Student: The target is a GNAT family N-acetyltransferase from Streptomycetaceae: MDDVMTARLVLHPISPAEAERVVAGRPGDGDRWAPGYPAEGDVSGAGRLLRACTETGDPRPFGTYEIRLREDGCAVGGVDFLGPPDEDGVVAIGYSLVPSARGRGYASEALRALLHLARELGVSRLRGDADHGNAASQRVMAAAGMRLVAEDERVKYYEISWDGPDRQEDPSEDQPEGPSEGPSEGPSEGRPLSR
The starting nanobody is: QVQLQESGGGLVQAGGSLRLSCAASGSISDFEMLGWYRQAPGKQRELVAHSLGEDLNFYADSVKGRFTISRDNAKNTVYLQMNSLKPEDTAVYYCNANRFGRGFSGYRYWGQGTQVTVSS

Computed backbone of the complex, before any changes:
Amino acid sequence: MDDVMTARLVLHPISPAEAERVVAGRPGDGDRWAPGYPAEGDVSGAGRLLRACTETGDPRPFGTYEIRLREDGCAVGGVDFLGPPDEDGVVAIGYSLVPSARGRGYASEALRALLHLARELGVSRLRGDADHGNAASQRVMAAAGMRLVAEDERVKYYEISWDGPDRQEDPSEDQPEGPSEGPSEGPSEGRPLSR
Amino acid sequence: QVQLQESGGGLVQAGGSLRLSCAASGSISDFEMLGWYRQAPGKQRELVAHSLGEDLNFYADSVKGRFTISRDNAKNTVYLQMNSLKPEDTAVYYCNANRFGRGFSGYRYWGQGTQVTVSS
């Protein structure tokens, strides 16, 4: 599996062996981990990959990508597909960053690259969600070009879809499918938005 | 908000066994990863075991073959069966539950801990 390069980042699709080290919290000889990596989200993504390998087979390229800084190769977080497209052609995403890497636009940069990859892989629609009170994650998804499409009592749902090369905002794709619940003031903090 | 409560700790002779329980206030089927950690005096907290599903479990090398993690979804409880205990297993044992995120970071919850003391 090939690394995905951005201006400042390397998005590395982790192997099962790398995922085992992430779940255990034990870096190998070749690993460079920032303080705080792996965070809870990184452990979750690695665990999901390992479960998939056992139950359905290696999910890559629809797996977990380690976010590394290009300048020193240091792992600072992850951006994940939560699995291959479901029966409706939808892929879900997640991400995390260590505190020291937040507020620098890395989350949006990584997410935009993963969205581009999903489009190249033929994904027609990609979704993410964030707790009502998680304004940072909401801003990251918006900055990456995803739009709010629905919400329920717990979360807001964001989505992007690809209709063709001459992209205009399609009114049918912009209509939010709003649930009845308003924003939550929950303390959960995903990542700061640098917009 | 999920609450986790450990029980089953205590004093045991080397070579003995204990079974720790961790009761959750909500459904443990909502958590993709359940685990046990421990912290000995003067040491950092360390992984003991993770359960990612009924048949997918991970163990620290120091406990492999001696400890078994399991779950009972009907009772919303995760267990740690500890056999062939050694004095170096003496620690406070913490239950941990992790919900994988959908579009953002997952959530992680900790219990208050239960003391295990293995005498020589």

Tutor: All structures and binding changes here come from computer predictions, not lab measurements.

Student: Numbering sequentially along each chain, is the nanobody's Glu32Arg + Ser105Trp mutant predicted to bind less well than the start?

Tutor: Yes, less well. Neither version docks reliably, so contacts cannot explain why. The start remains the working design.

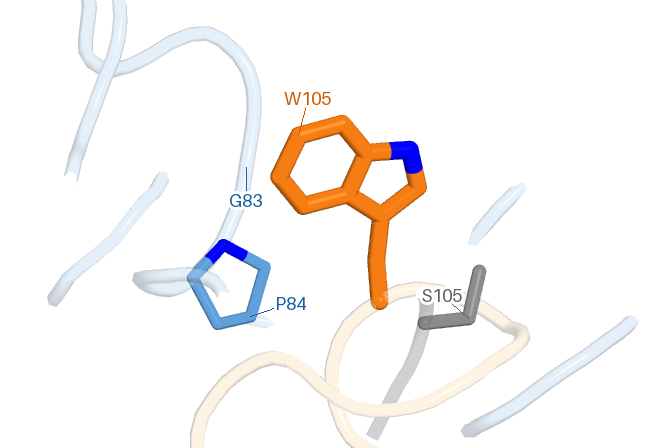
Ser105Trp near target Gly83 and Pro84, with the old side chain gray, the new one orange and target residues blue. Throughout, dashed lines are the polar contacts of just the one model drawn; the text goes by what most predictions agree on, which may be fewer bonds.

Student: Is Asn98Gly + Phe104Trp likely to strengthen binding?

Tutor: No, probably neutral. These CDR3 edits leave the binder's placement uncertain, and neither is kept.

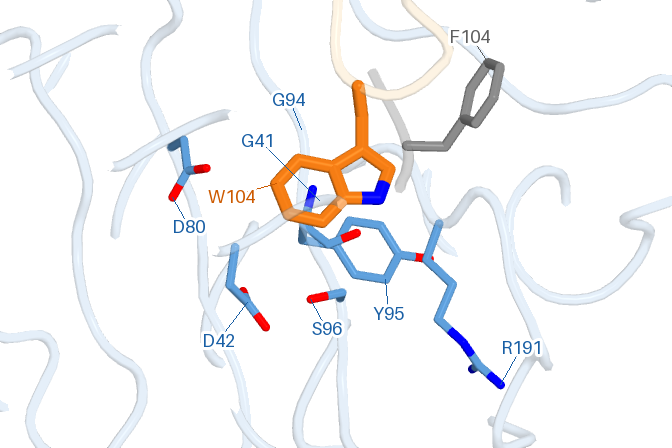
Phe104Trp near target Gly94, Tyr95 and Ser96.

Student: True or false: Ser105Leu + Gly106Leu strengthens predicted binding.

Tutor: False; it gets weaker. The leucines make CDR3 greasier, but there is still no dependable pose to interpret.

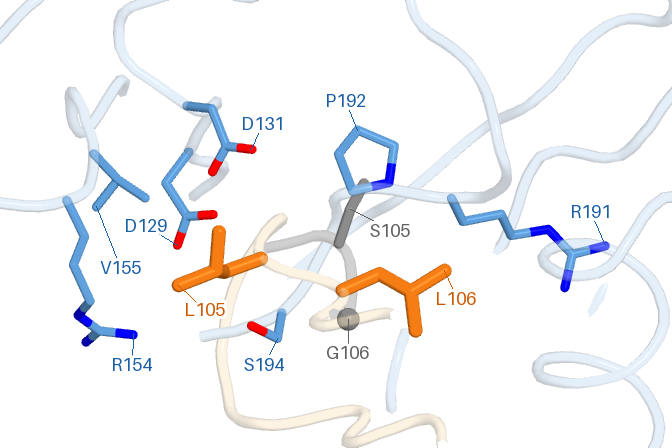
Ser105Leu + Gly106Leu near target Asp129, Asp131 and Arg154.

Student: Is Gly103Ser + Arg108Lys expected to bind less well than the working design?

Tutor: No, about as well. Adding a small polar group and swapping one positive charge for another leaves docking unresolved, so the start stays.

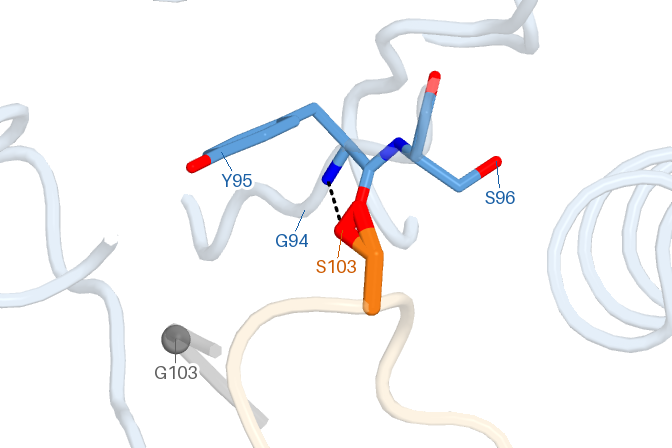
Gly103Ser near target Gly94, Tyr95 and Ser96.

Student: Is Leu52Val + Gly103Arg likely to strengthen binding?

Tutor: Yes, likely, and a credible pose appears. Val52 in CDR2 rests against the target's helical Gly47, Leu50 and Arg51, where a compact hydrophobic group may fit well. Arg103 lies near target Arg154, a like charge that doesn't explain the gain. The pair enters the working design.

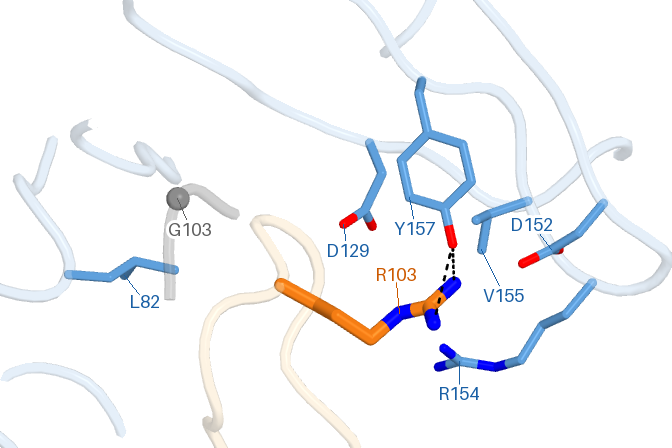
Gly103Arg near target Asp129, Asp152 and Arg154.

Student: True or false: Asp30Tyr + Arg103Asn improves predicted binding.

Tutor: False; it weakens. Asp30 in CDR1 only grazes target Arg51, and Arg103 neighbors target Arg154, but replacing both charges costs the reliable pose. Either edit could be responsible, and both are dropped.

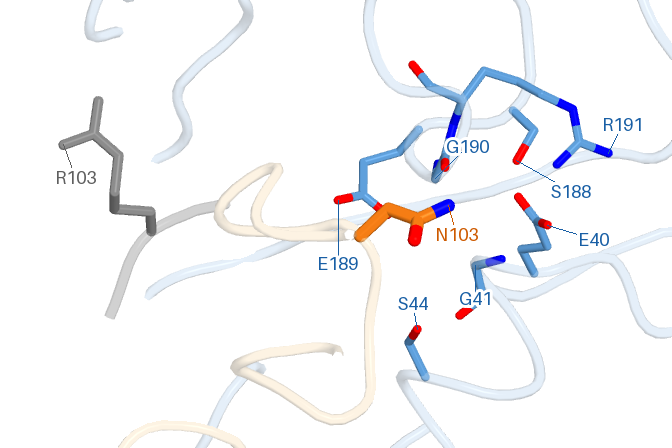
Arg103Asn, overlaid on the earlier pose, near target Glu40, Gly41 and Ser44.

Student: Is Glu32Asp + Phe100Trp predicted to bind less well?

Tutor: No, it binds better in the model. Glu32 in CDR1 merely lies against target Arg51, whereas the shorter Asp32 forms a salt bridge with it. Trp100 keeps phenylalanine's packing on target Ser44 and Arg48, reaches Gly47 and hydrogen-bonds to Ser44. The binder's Gly106 backbone also bonds to target Arg154. Both edits plausibly help, and both carry forward.

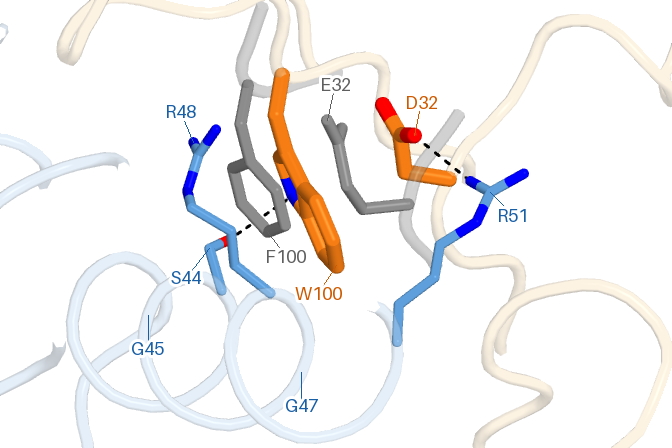
Glu32Asp + Phe100Trp near target Ser44, Gly47, Arg48 and Arg51.

Student: Is Gly106Thr + Arg108Phe likely to strengthen binding?

Tutor: No, it probably weakens it. Position 106 loses its backbone bond to target Arg154, and Phe108 touches target Glu40 without arginine's salt bridge. The binder shifts, also breaking Arg103's salt bridge to target Asp152. New contacts elsewhere apparently don't compensate, so the working design stands.

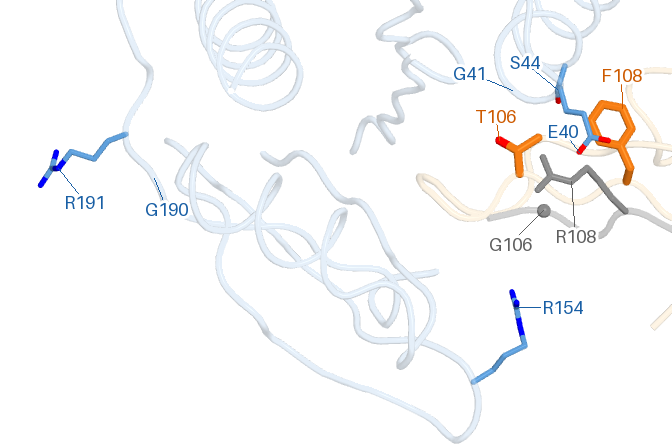
Gly106Thr + Arg108Phe near target Glu40, Ser44 and Arg154.

Student: True or false: Arg103Ser + Arg108Val strengthens predicted binding.

Tutor: False; it gets far weaker, and docking becomes unreliable. In the working design, Arg103 pairs with target Asp152 and hydrogen-bonds to Tyr157, while Arg108 pairs with target Glu40. Removing both partners for these acidic residues is a plausible cause.

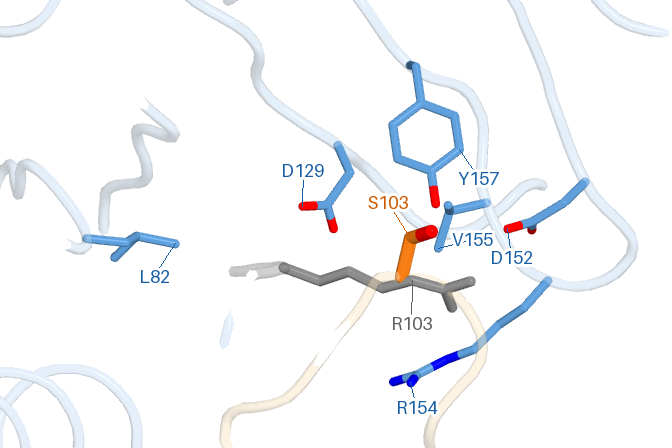
Arg103Ser, overlaid on the earlier pose, near target Asp152, Arg154 and Tyr157.

Student: Is Phe104Tyr + Arg108His expected to bind less well?

Tutor: No, the prediction improves. Tyr104 retains the packing on target Leu82, Gly94 and Tyr95 and the backbone bond to Asp129, while adding a hydrogen bond to Ser96. His108 trades the salt bridge with target Glu40 for a hydrogen bond, so a full charge seems dispensable there. Both are kept, though their contributions can't be separated.

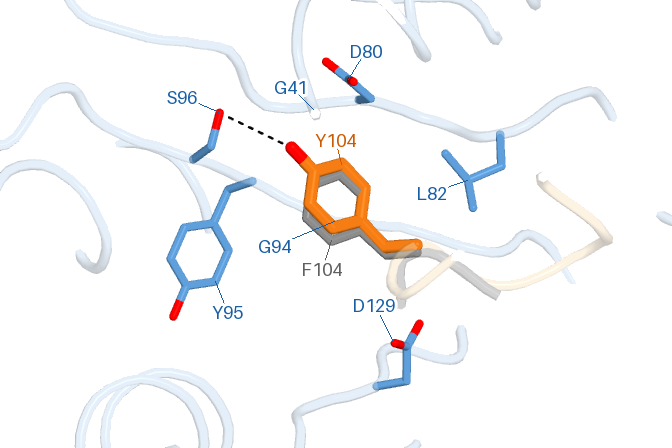
Phe104Tyr near target Leu82, Gly94, Tyr95 and Ser96.

Student: Is Met33Val likely to strengthen binding?

Tutor: Yes, likely. Both side chains contact target Val43, but with the shorter valine the binder repositions. Its Ser29 and Phe31 backbones now hydrogen-bond to target Arg51, and its Asp32 to target Ser44, although a few packing contacts go. Less bulk may let CDR1 settle against the helix. Val33 joins the working design.

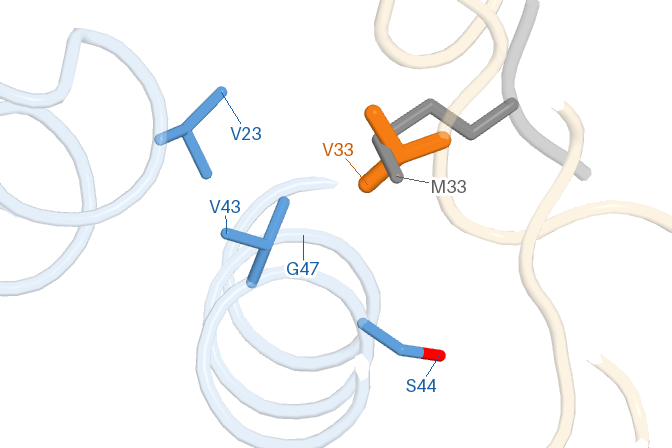
Met33Val near target Val23, Val43 and Ser44.

Student: True or false: Tyr104Ile + Gly106Val improves predicted binding.

Tutor: False; it weakens. Ile104 keeps tyrosine's packing partners and adds backbone bonds with target Tyr95 and Asp129. Val106 meets target Glu40 and Gly41, where glycine has no steady contact. But the pose moves, and the binder's Ser105 and Tyr107 lose hydrogen bonds to target Asp129 and Arg154, respectively. Neither edit stays.

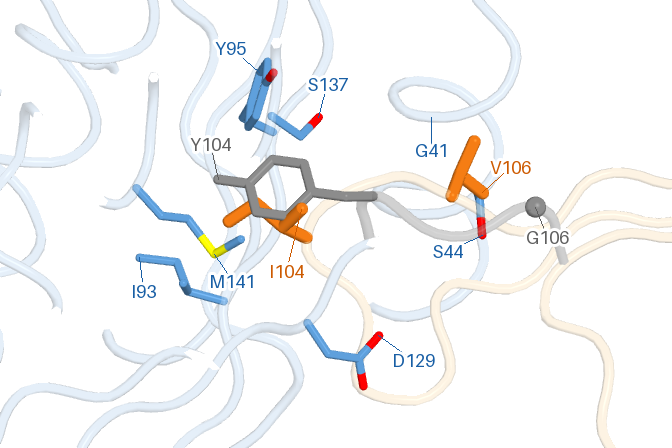
Tyr104Ile + Gly106Val near target Gly41, Tyr95, Asp129 and Met141.

Student: Is Trp100Phe + His108Ala predicted to bind less well?

Tutor: Yes, far less well. Trp100 by now only brushes the target, while Phe100 lies against its Gly41, Ser44 and Pro192. Ala108 still touches target Glu40, as histidine does, and the binder's His50 loses contact with target Val43. These changes don't readily explain so large a drop. Both edits are discarded.

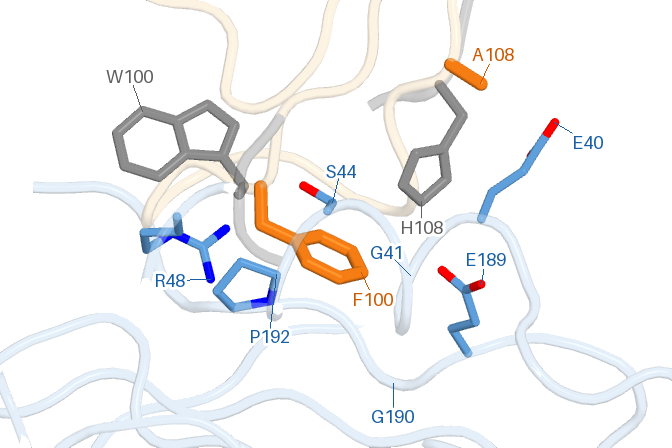
Trp100Phe + His108Ala near target Glu40, Gly41, Ser44 and Pro192.

Student: Is Gly53Thr + Tyr104Ile likely to strengthen binding?

Tutor: No, probably neutral. Thr53 in CDR2, like glycine, hardly meets the target. Ile104 again packs along the target's strands and bonds to the Tyr95 and Asp129 backbones, while hydrogen bonds elsewhere come and go. Isoleucine seems tolerable here, but the working design is unchanged.

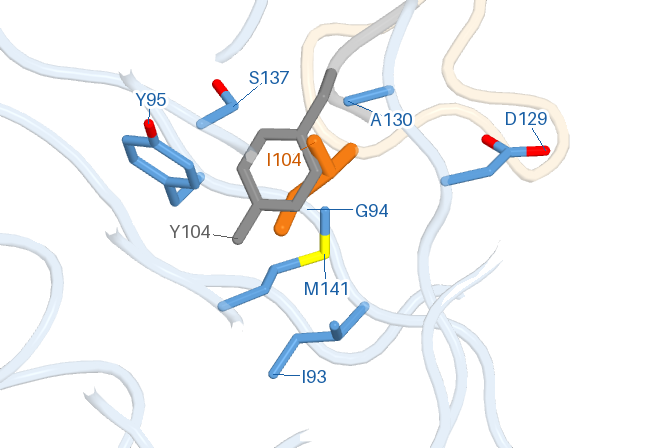
Tyr104Ile near target Ile93, Tyr95, Asp129 and Met141.

Student: True or false: Gly106Val alone strengthens predicted binding.

Tutor: False; it gets far weaker. Valine gains contact with target Gly41, but the binder shifts: Tyr104 leaves target Tyr95, and framework Trp110 leaves target Glu40. Glycine's small size or flexibility may let CDR3 seat properly, which fits the poorer predictions for every mutant replacing it.

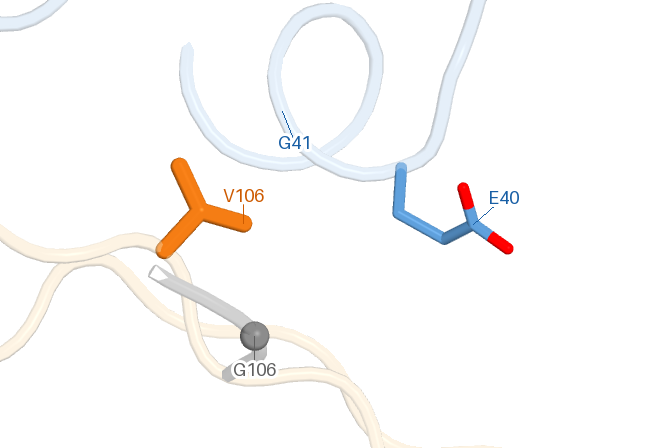
Gly106Val near target Glu40 and Gly41.

Student: Which design comes out best, and what does this target want?

Tutor: The best carries Glu32Asp + Met33Val + Leu52Val + Phe100Trp + Gly103Arg + Phe104Tyr + Arg108His. It has a confident pose and far better predicted binding than the start: QVQLQESGGGLVQAGGSLRLSCAASGSISDFDVLGWYRQAPGKQRELVAHSVGEDLNFYADSVKGRFTISRDNAKNTVYLQMNSLKPEDTAVYYCNANRWGRRYSGYHYWGQGTQVTVSS

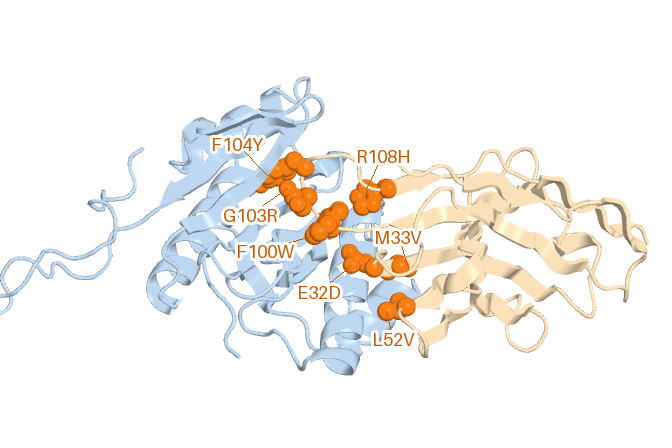
The final complex, with the target pale blue, the binder pale orange and changed side chains as orange spheres.

Tutor: Along the target's helix, the predictions favor an acidic Asp32 pairing with Arg48 and Arg51, and compact valines at binder positions 33 and 52 against Val43, Gly47 and Arg51. On the target's strands, they favor a hydrophobic side chain at binder position 104, such as tyrosine, against Gly94, Tyr95 and Met141. The binder's Ser105 and Tyr107 supply hydrogen bonds to target Asp129 and Arg154, and its His108 and Trp110 meet target Glu40.

They also favor keeping Trp100, Arg103 and a polar residue at 108, though that evidence comes from paired edits. Avoid stripping the binder's partners for the target's acidic residues, and above all avoid adding bulk at the binder's Gly106.